The target was the 2'-5' RNA ligase from Bacteriovoracales.

Target sequence: MLSKLFVALNFRSDTALSRKIDGFKKRYDPKYRQRSFPHMALLAPFEVNPTDVNNLGGELKEELESFFYGHNSPLKLAFTGVGILQTKRNNVVHLIPSYCPDLKFCSDLVLDICTSFVPAGQKYKANDRQFLPLGYFSLMDNMIEVIEQIKIEFSRNSELTLDGISLYEQKNGSWLLREELISFEDNQDTFLQLQERSI

Starting minibinder: GKAIKIESKEQLEKYIKAFRKKRKEYLKKNGLSEDDDFDEFDGLYDEDGLEIQIHGGDIYVHFSNDDFDDFVKELQ

Co-folded model of the target and the binder:
């Protein structure tokens, strides 16, 4: 049996945009109470041998720590728009990220590491399209209302601040946090401490 | 995929109604319900969806090349 995983960015929940996202989800996502604050998956979920998960996590952690070493401020992501993706199974409202070179590099790094652990003979088409979900809808009877609220609430560029990057594993049909790969708790205090040492 | 800029509420409603009809047909053929609990990634990375994108107040409809011609025919 293979382990099903994904890697995602986590964002601070105490910003103006994060509160707006939370309020939108509360109004329109019927499963609001069952979902954590939104995260942005860096790639489509993938499967690995269970015995490799610890090594995968270790490599991800090492490379992400190396990448973020020396960054002077928390990574902030802007968004250019909102998508409403209607598939045969799901309807998802999501933010569309602006191009960010640091995000692209981080995403490519994670993609390369994760795909290197996919077993030979396992079918996996790497897909690094990034979604920041605002909600999942089973019925879209109110789609015109949702679109009008999106135009009001999300018409201008807003930013989220990266809080960490985490590895998630699917257990019994649910996605559970497996490991925090990197965390940026109290990033301003951390940067102040680094500045004080530069003397 | 191809993108069509939506110029009116009537045009938007027409696309939404058409896609909703296709989704209903798919669910029925597969013995699924709109109320079924799908995993958050189900279909998210598939190439056979319709997407409405809103940028600065402008509305666009995007869909895969495989679905484009059939979808446009249903609207005309």
């Amino acid at each position: 049996m293979l382990s099903k995983l994904f890697v995602a960015l986590n964002f601070r929940s105490d910003t103006a945009l994060s509160r707006k996202i939370d309020g939108f989800k509360k109004r329109y996502d019927p499963k609001y109470r069952q979902r954590s604050f939104p995260h942005m998956a860096l790639l489509a979920p993938f499967e690995v041998n269970p015995t490799d998960v610890n090594n995968l996590g270790g490599e991800l952690k090492e490379e992400l720590e190396s990448f973020f070493y020396g960054h002077n401020s928390p990574l902030k992501l802007a968004f250019t728009g909102v998508g409403i993706l209607q598939t045969k199974r799901n309807n998802v409202v999501h933010l569309i990220p602006s191009y960010c070179p640091d995000l692209k590099f981080c995403s490519d790094l994670v993609l390369d590491i994760c795909t290197s652990f996919v077993p030979a003979g396992q079918k996996y088409k790497a897909n690094d399209r990034q979604f920041l979900p605002l909600g999942y809808f089973s019925l879209m009877d109110n789609m015109i209302e949702v679109i009008e609220q999106i135009k009001i609430e999300f018409s201008r560029n807003s930013e989220l601040t990266l809080d960490g990057i985490s590895l998630y594993e699917q257990k019994n049909g649910s996605w559970l946090l497996r490991e925090e790969l990197i965390s940026f708790e109290d990033n301003q205090d951390t940067f102040l401490q680094l500045q004080e040492r530069s003397i | 995929g191809k993108a069509i800029k939506i110029e009116s509420k009537e045009q938007l409603e027409k696309y939404i109604k058409a896609f909703r009809k296709k989704r209903k047909e798919y669910l029925k053929k597969n013995g699924l319900s709109e109320d079924d609990d799908f995993d958050e990634f189900d279909g998210l990375y598939d190439e056979d969806g319709l997407e409405i994108q809103i940028h600065g107040g402008d509305i666009y409809v995007h869909f895969s090349n495989d679905d484009f011609d059939d979808f446009v025919k249903e609207l005309q």

All structures and binding effects described here were computed, and none was measured.

Step 1, A18E/G49V, ranked about the same as the starting design. Binder position 18, in the first helix, had no lasting contact as either alanine or glutamate. In the first strand, G49 had only grazed target Q86, whereas valine supplied a side chain that rested against target L85 and T87. Binder I52 meanwhile lost its packing against target I147. The starting design remained the running best.

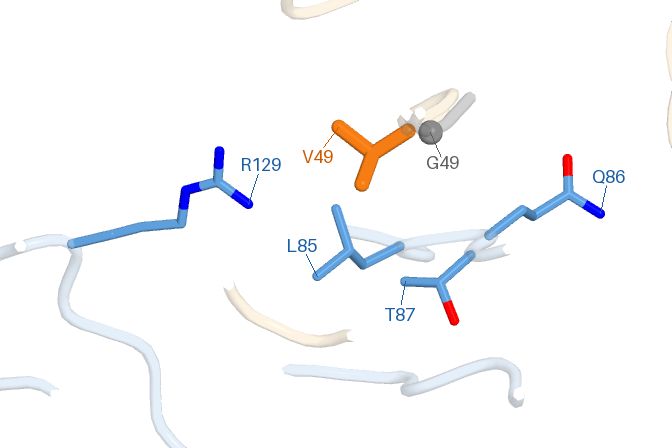
G49V near target L85, Q86, T87 and R129, with the old side chain in gray, the new one in orange and target residues in blue. Throughout, dashed lines are the polar contacts of just the one model drawn; a bond that most other predictions lack is treated as absent in the text.

Step 2, D39E/L44M/I54W, was predicted to weaken binding and was dropped. In the binder's loop, D39 had hydrogen-bonded to target N90, Q170 and W175, and the longer glutamate kept none of those bonds. M44 added contacts with target Y136 and R129. On the strand, W54 preserved the backbone pairing with target V82 but lay against V82 and K151 in place of I147 and I150. Either the lost hydrogen bonds or the lost hydrophobic fit could have outweighed the gains.

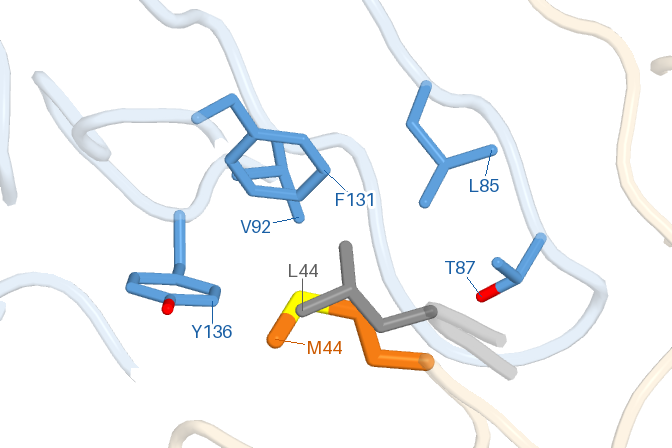
L44M among target L85, T87, V92, F131 and Y136.

For step 3, E13P/F19W/F38A, the predicted effect was neutral, and the changes were not kept. In the first helix, proline retained little of the contact between E13 and target I144. W19 sat against target Q86 and T87 as phenylalanine had, adding a hydrogen bond to the Q86 backbone. In the loop, alanine still reached target R89, suggesting that this contact did not need the ring of binder F38.

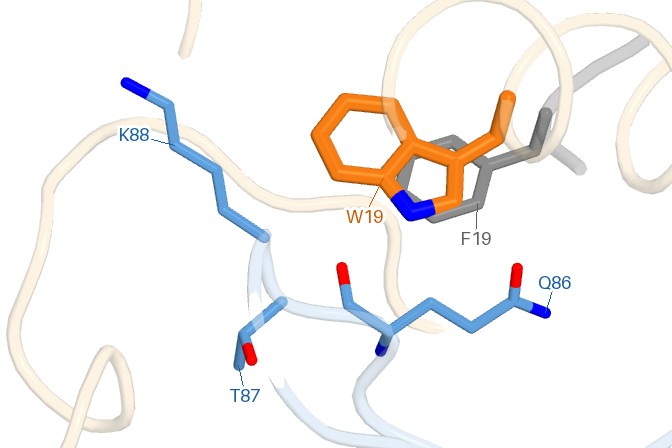
F19W beside target Q86, T87 and K88.

Step 4, G49V/L50M/E51N, ranked better and became the running best. Along the binder's first strand, V49 met target L85, T87 and R129, and M50 added packing against target Q86 while preserving their backbone hydrogen bond. N51 stayed against target L85 but gave up the glutamate's hydrogen bond to H94 and salt bridge with R129. Since G49V had brought no gain alongside A18E, its neighbours or the combination probably mattered, although no single change was isolated.

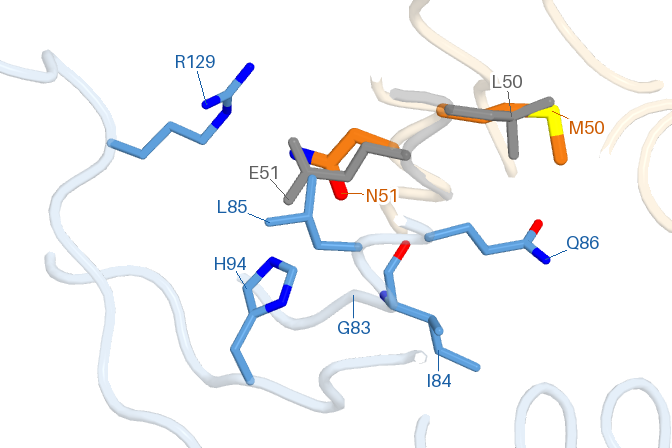
E51N and L50M with target G83, I84, L85, Q86, H94 and R129.

In step 5, R20N/M50N/Q53L was predicted to strengthen binding, and all three changes were carried forward. In the helix, R20 had only brushed target M140 and D141, while the shorter asparagine settled against target L139. N50 kept the backbone bond to target Q86 without methionine's packing, and L53 touched target I96 more lightly than glutamine had. Elsewhere, binder L12 gained contact with target I147, and binder Y15 with target Q86. Better seating of the helix may explain the gain, as the changed strand positions lost contact.

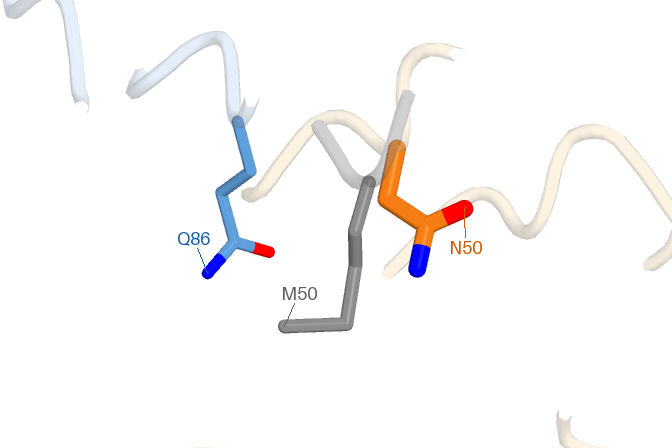
M50N next to target Q86.

The predicted effect of step 6, F41V/V49M/G57Q, was negative, so the running best stood. Binder F41 had reached from the loop into a hydrophobic patch formed by target F6, A41, P45 and W175. The smaller valine no longer reached target A41 and probably filled the patch less well. M49 kept target L85 and T87 but lost Q86, and Q57 lacked the backbone hydrogen bond that glycine had made to target K151. Any of these losses could have contributed.

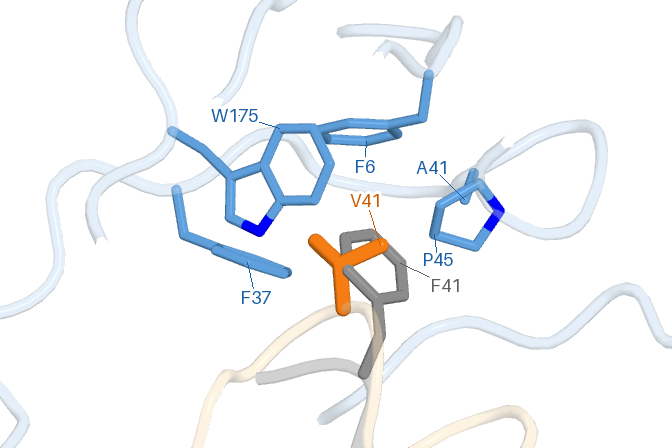
F41V among target F6, F37, A41, P45 and W175.

Step 7, R23P/Y45N/G57Y, ranked worse and was set aside. From the helix, R23 had hydrogen-bonded to the backbone of target T87, K88 and N90, and to N91. Proline, which cannot donate such bonds and tends to disturb helices, kept only the contact with target L139. Binder N45 retained just target N127 from the tyrosine's partners, and Y57 traded a backbone bond to target K151 for packing. Loss of the arginine network was a plausible cause, though it was not tested alone.

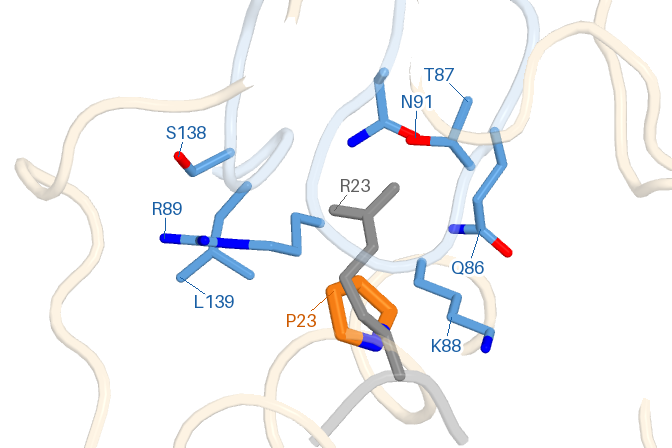
R23P with target Q86, T87, K88, R89, N91, S138 and L139.

Step 8 introduced A18E/H62F, and the predicted effect was positive, making this the running best. Neither position 18 in the first helix nor position 62 in the second strand had a persistent target contact before or after. Elsewhere, binder R23 gained a hydrogen bond to the backbone of target S138, and binder N50 and I54 gained packing against target Q86 and I147, respectively. Some polar contacts disappeared, including the salt bridge from binder D48 to target K88. The contacts did not clearly explain the gain, which may have been indirect.

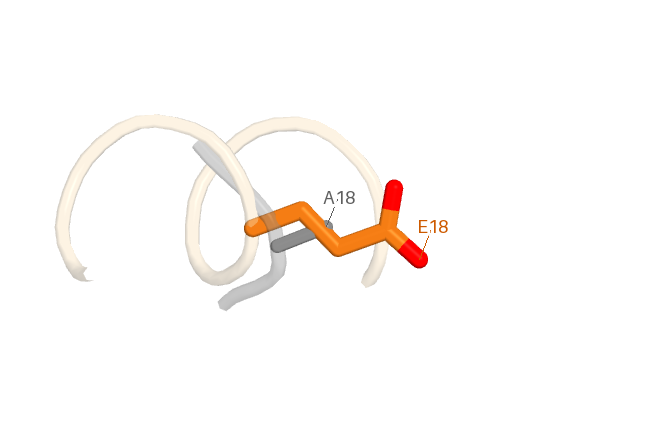
A18E, with no target residue near enough to be drawn.

Y26R/F41E/I54Y, in step 9, was predicted to weaken binding and was not retained. Binder Y26 had lain against target K88 and hydrogen-bonded to R89; arginine lost both contacts, perhaps through repulsion by those basic residues. E41 found a hydrogen bond to target H39, but placed a charge against the largely nonpolar F6, P45 and W175. Y54 kept the strand pairing and reached target K151 and S155, yet lost I147, as tryptophan had in step 2.

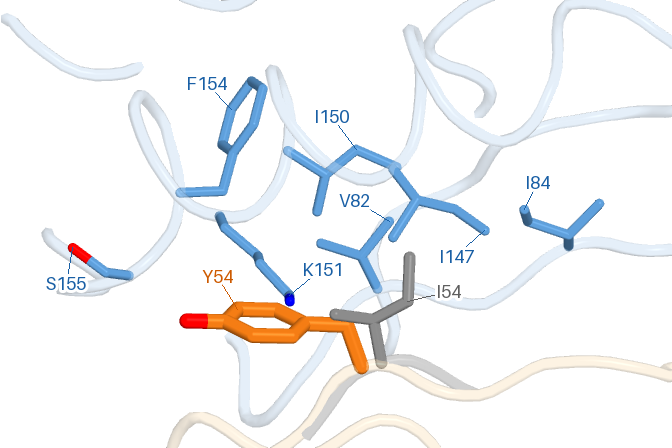
I54Y with target V82, I84, I147, I150, K151, F154 and S155.

Step 10, L44K/I52L/L53Y, ranked far worse and was discarded. The binder shifted on the target, and none of the new residues held a stable contact. Binder I52 had both paired its backbone with target I84 and packed against it, while binder L44 had rested on target N127. Leucine favors strands less than the β-branched isoleucine does, so loosened strand pairing was one possible cause. The new charge at 44 or the bulk at 53 could also have contributed.

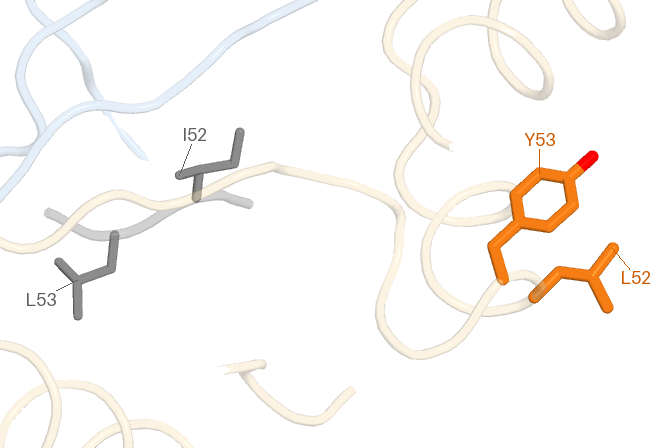
I52L and L53Y, with the old binder laid onto the new pose and no target residue close enough to be drawn.

With N20D/G43F/L53V in step 11, the predicted effect was negative, and the running best was unchanged. Aspartate lost the contact between binder N20 and target M140. The other changes added packing: F43 in the loop met target L85, V92, F131 and Y136, and V53 met target I96. Binder E40, however, lost its hydrogen bond to target H39. More hydrophobic contact was not enough, possibly because the loop needed glycine's flexibility or because a negative charge suited position 20 poorly.

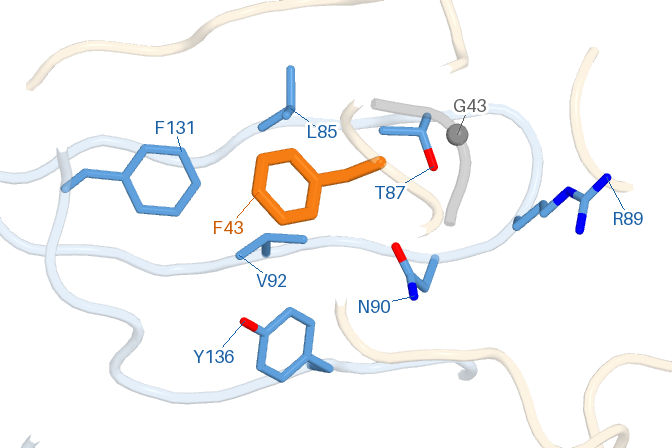
G43F among target L85, T87, R89, N90, V92, F131 and Y136.

Step 12, I52N/I54M/H55K, was predicted to weaken binding greatly and was rejected. Binder I52, I54 and H55 had hydrogen-bonded to the backbone of target I84, V82 and T80, respectively, fastening the two strands side by side. All those bonds vanished, along with the isoleucines' packing, and the binder moved into a different pose. As in step 10, replacing I52 coincided with a large loss, suggesting that the backbone pairing depended on suitable side chains.

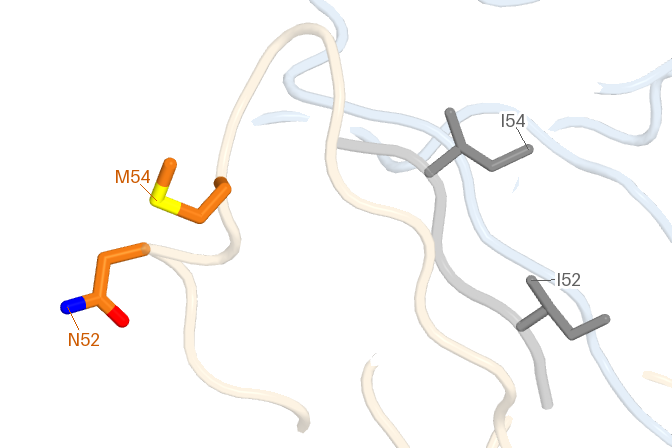
I54M and I52N, with the old binder overlaid on the new pose and no target residue within drawing range.

In step 13, L12F/I16L left the ranking about where it was and was not adopted. Both helix positions stayed hydrophobic. F12 covered target I144 and I147 just as leucine had, and L16 kept target M143 while losing M140. This nonpolar face of the target helix seemed to accept different hydrophobic shapes without rewarding the extra size.

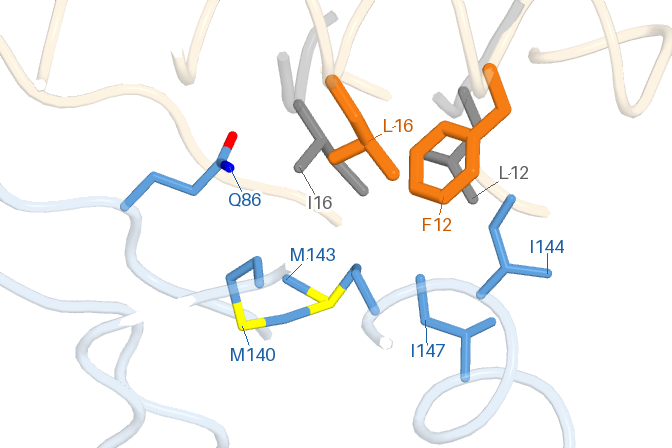
I16L and L12F with target Q86, M140, M143, I144 and I147.

Step 14, R23Y/D46Y/L53F, ranked worse than the running best and went no further. Y23 bonded to the backbone of target R89, but lost the arginine's bonds to N90 and S138 and its packing against K88. In the binder's loop, Y46 exchanged a hydrogen bond to the target K88 backbone for contact with K125. F53 spread over target T80, G81, V82 and I96. The added aromatic packing may have been too little to repay the lost polar contacts.

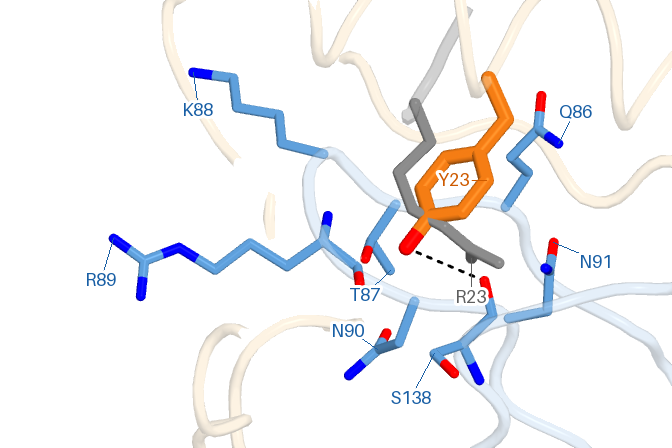
R23Y beside target Q86, T87, K88, R89, N90, N91 and S138.

The predicted effect of D48A/G57E in step 15 was negligible, and neither change was kept. Both loop positions were already marginal to the interface. Alanine removed the faint contact between binder D48 and target K88. E57, like glycine, only skimmed target K151, forming no salt bridge despite the opposite charges.

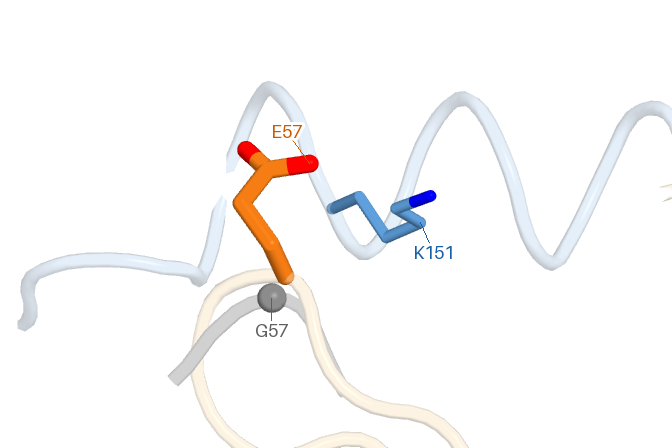
G57E near target K151.

Step 16, E13Q/I54E/I59R, ranked far worse and was discarded. The binder could not be placed reliably, so its new contacts were unknown. Previously, binder E13 had rested on target I144, binder I54 had paired with target V82 and packed against I147 and I150, and binder I59 had grazed target I147 and K151. Putting charged side chains beside this hydrophobic surface was a likely, though unproven, cause.

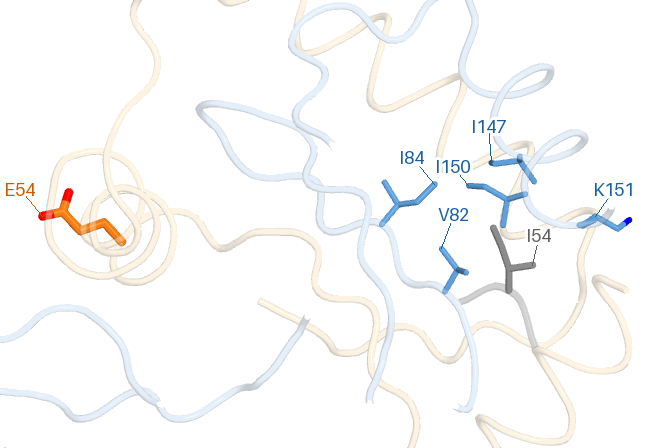
I54E, with the variant laid onto the earlier design's pose, near target V82, I84, I147, I150 and K151.

Step 17, D37E/Y45D/N50I, was predicted to leave binding about the same, so the running best stayed. E37 still touched target K31 but lost the salt bridge, and D45 gave up the tyrosine's contacts with target A44, K125 and N127. I50 retained the backbone pairing and packing with target Q86, without asparagine's side-chain hydrogen bond. Binder Y45 thus appeared less important than its contacts suggested, unless another change compensated.

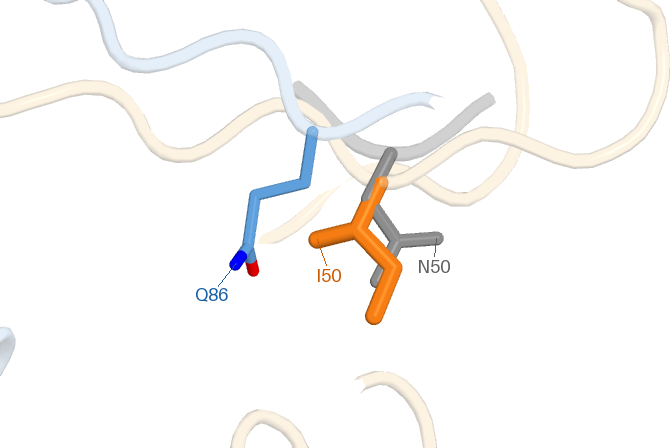
N50I next to target Q86.

Step 18, F19G/E34M, ranked level with the running best and was not carried forward. Glycine removed the helix's contact from position 19 to target Q86 and T87. In the loop, M34 kept the backbone hydrogen bond to target S138 and added packing against L139, which binder N20 now also reached. Either the ring of F19 contributed little or the new contacts offset its loss.

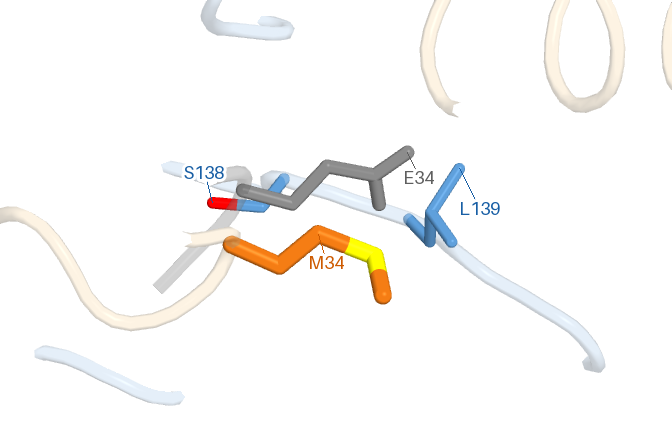
E34M beside target S138 and L139.

The best design overall was the one from step 8, which combined the changes of steps 4, 5 and 8 and differed from the start by A18E/R20N/G49V/L50N/E51N/Q53L/H62F. It ranked far better than the start, and its interface was predicted with confidence.

Final sequence: GKAIKIESKEQLEKYIKEFNKKRKEYLKKNGLSEDDDFDEFDGLYDEDVNNILIHGGDIYVFFSNDDFDDFVKELQ

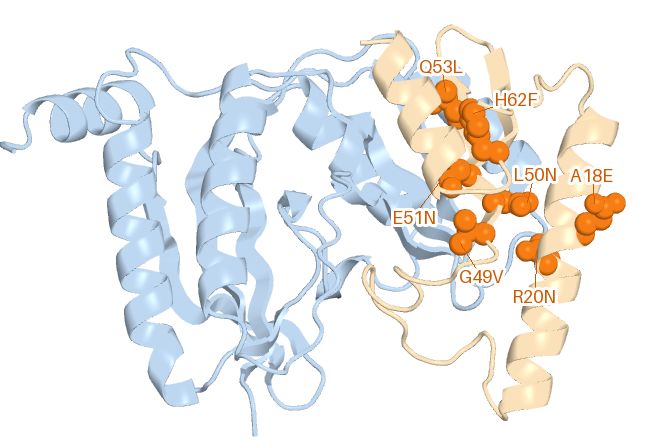
The whole final complex, with the target in pale blue, the binder in pale orange and side chains that differ from the start as orange spheres.

Taken together, the predictions favored a binder strand paired through positions 50, 52 and 54 with target Q86, I84 and V82. Position 50 accepted several side chains, but 52 and 54 did best as hydrophobic, β-branched isoleucines, with I54 against target I147 and I150. The favored designs also kept an aromatic F41 in the patch around target F6 and W175, and a long hydrogen-bond donor, R23, reaching the backbone of the target's loops. Nonpolar side chains at binder positions 12 and 16 covered the target helix around M143 to I147, while the rings at binder positions 19, 38 and 45 appeared replaceable.

The predictions disfavored designs that replaced binder I52 or R23, put an aromatic, flexible or charged side chain at 54, or made 41 small or acidic. Because those changes always came with others, their individual roles remained inferences. Extra bulk generally brought no predicted benefit when the strand's hydrophobic fit or the hydrogen bonds around the loops were lost with it.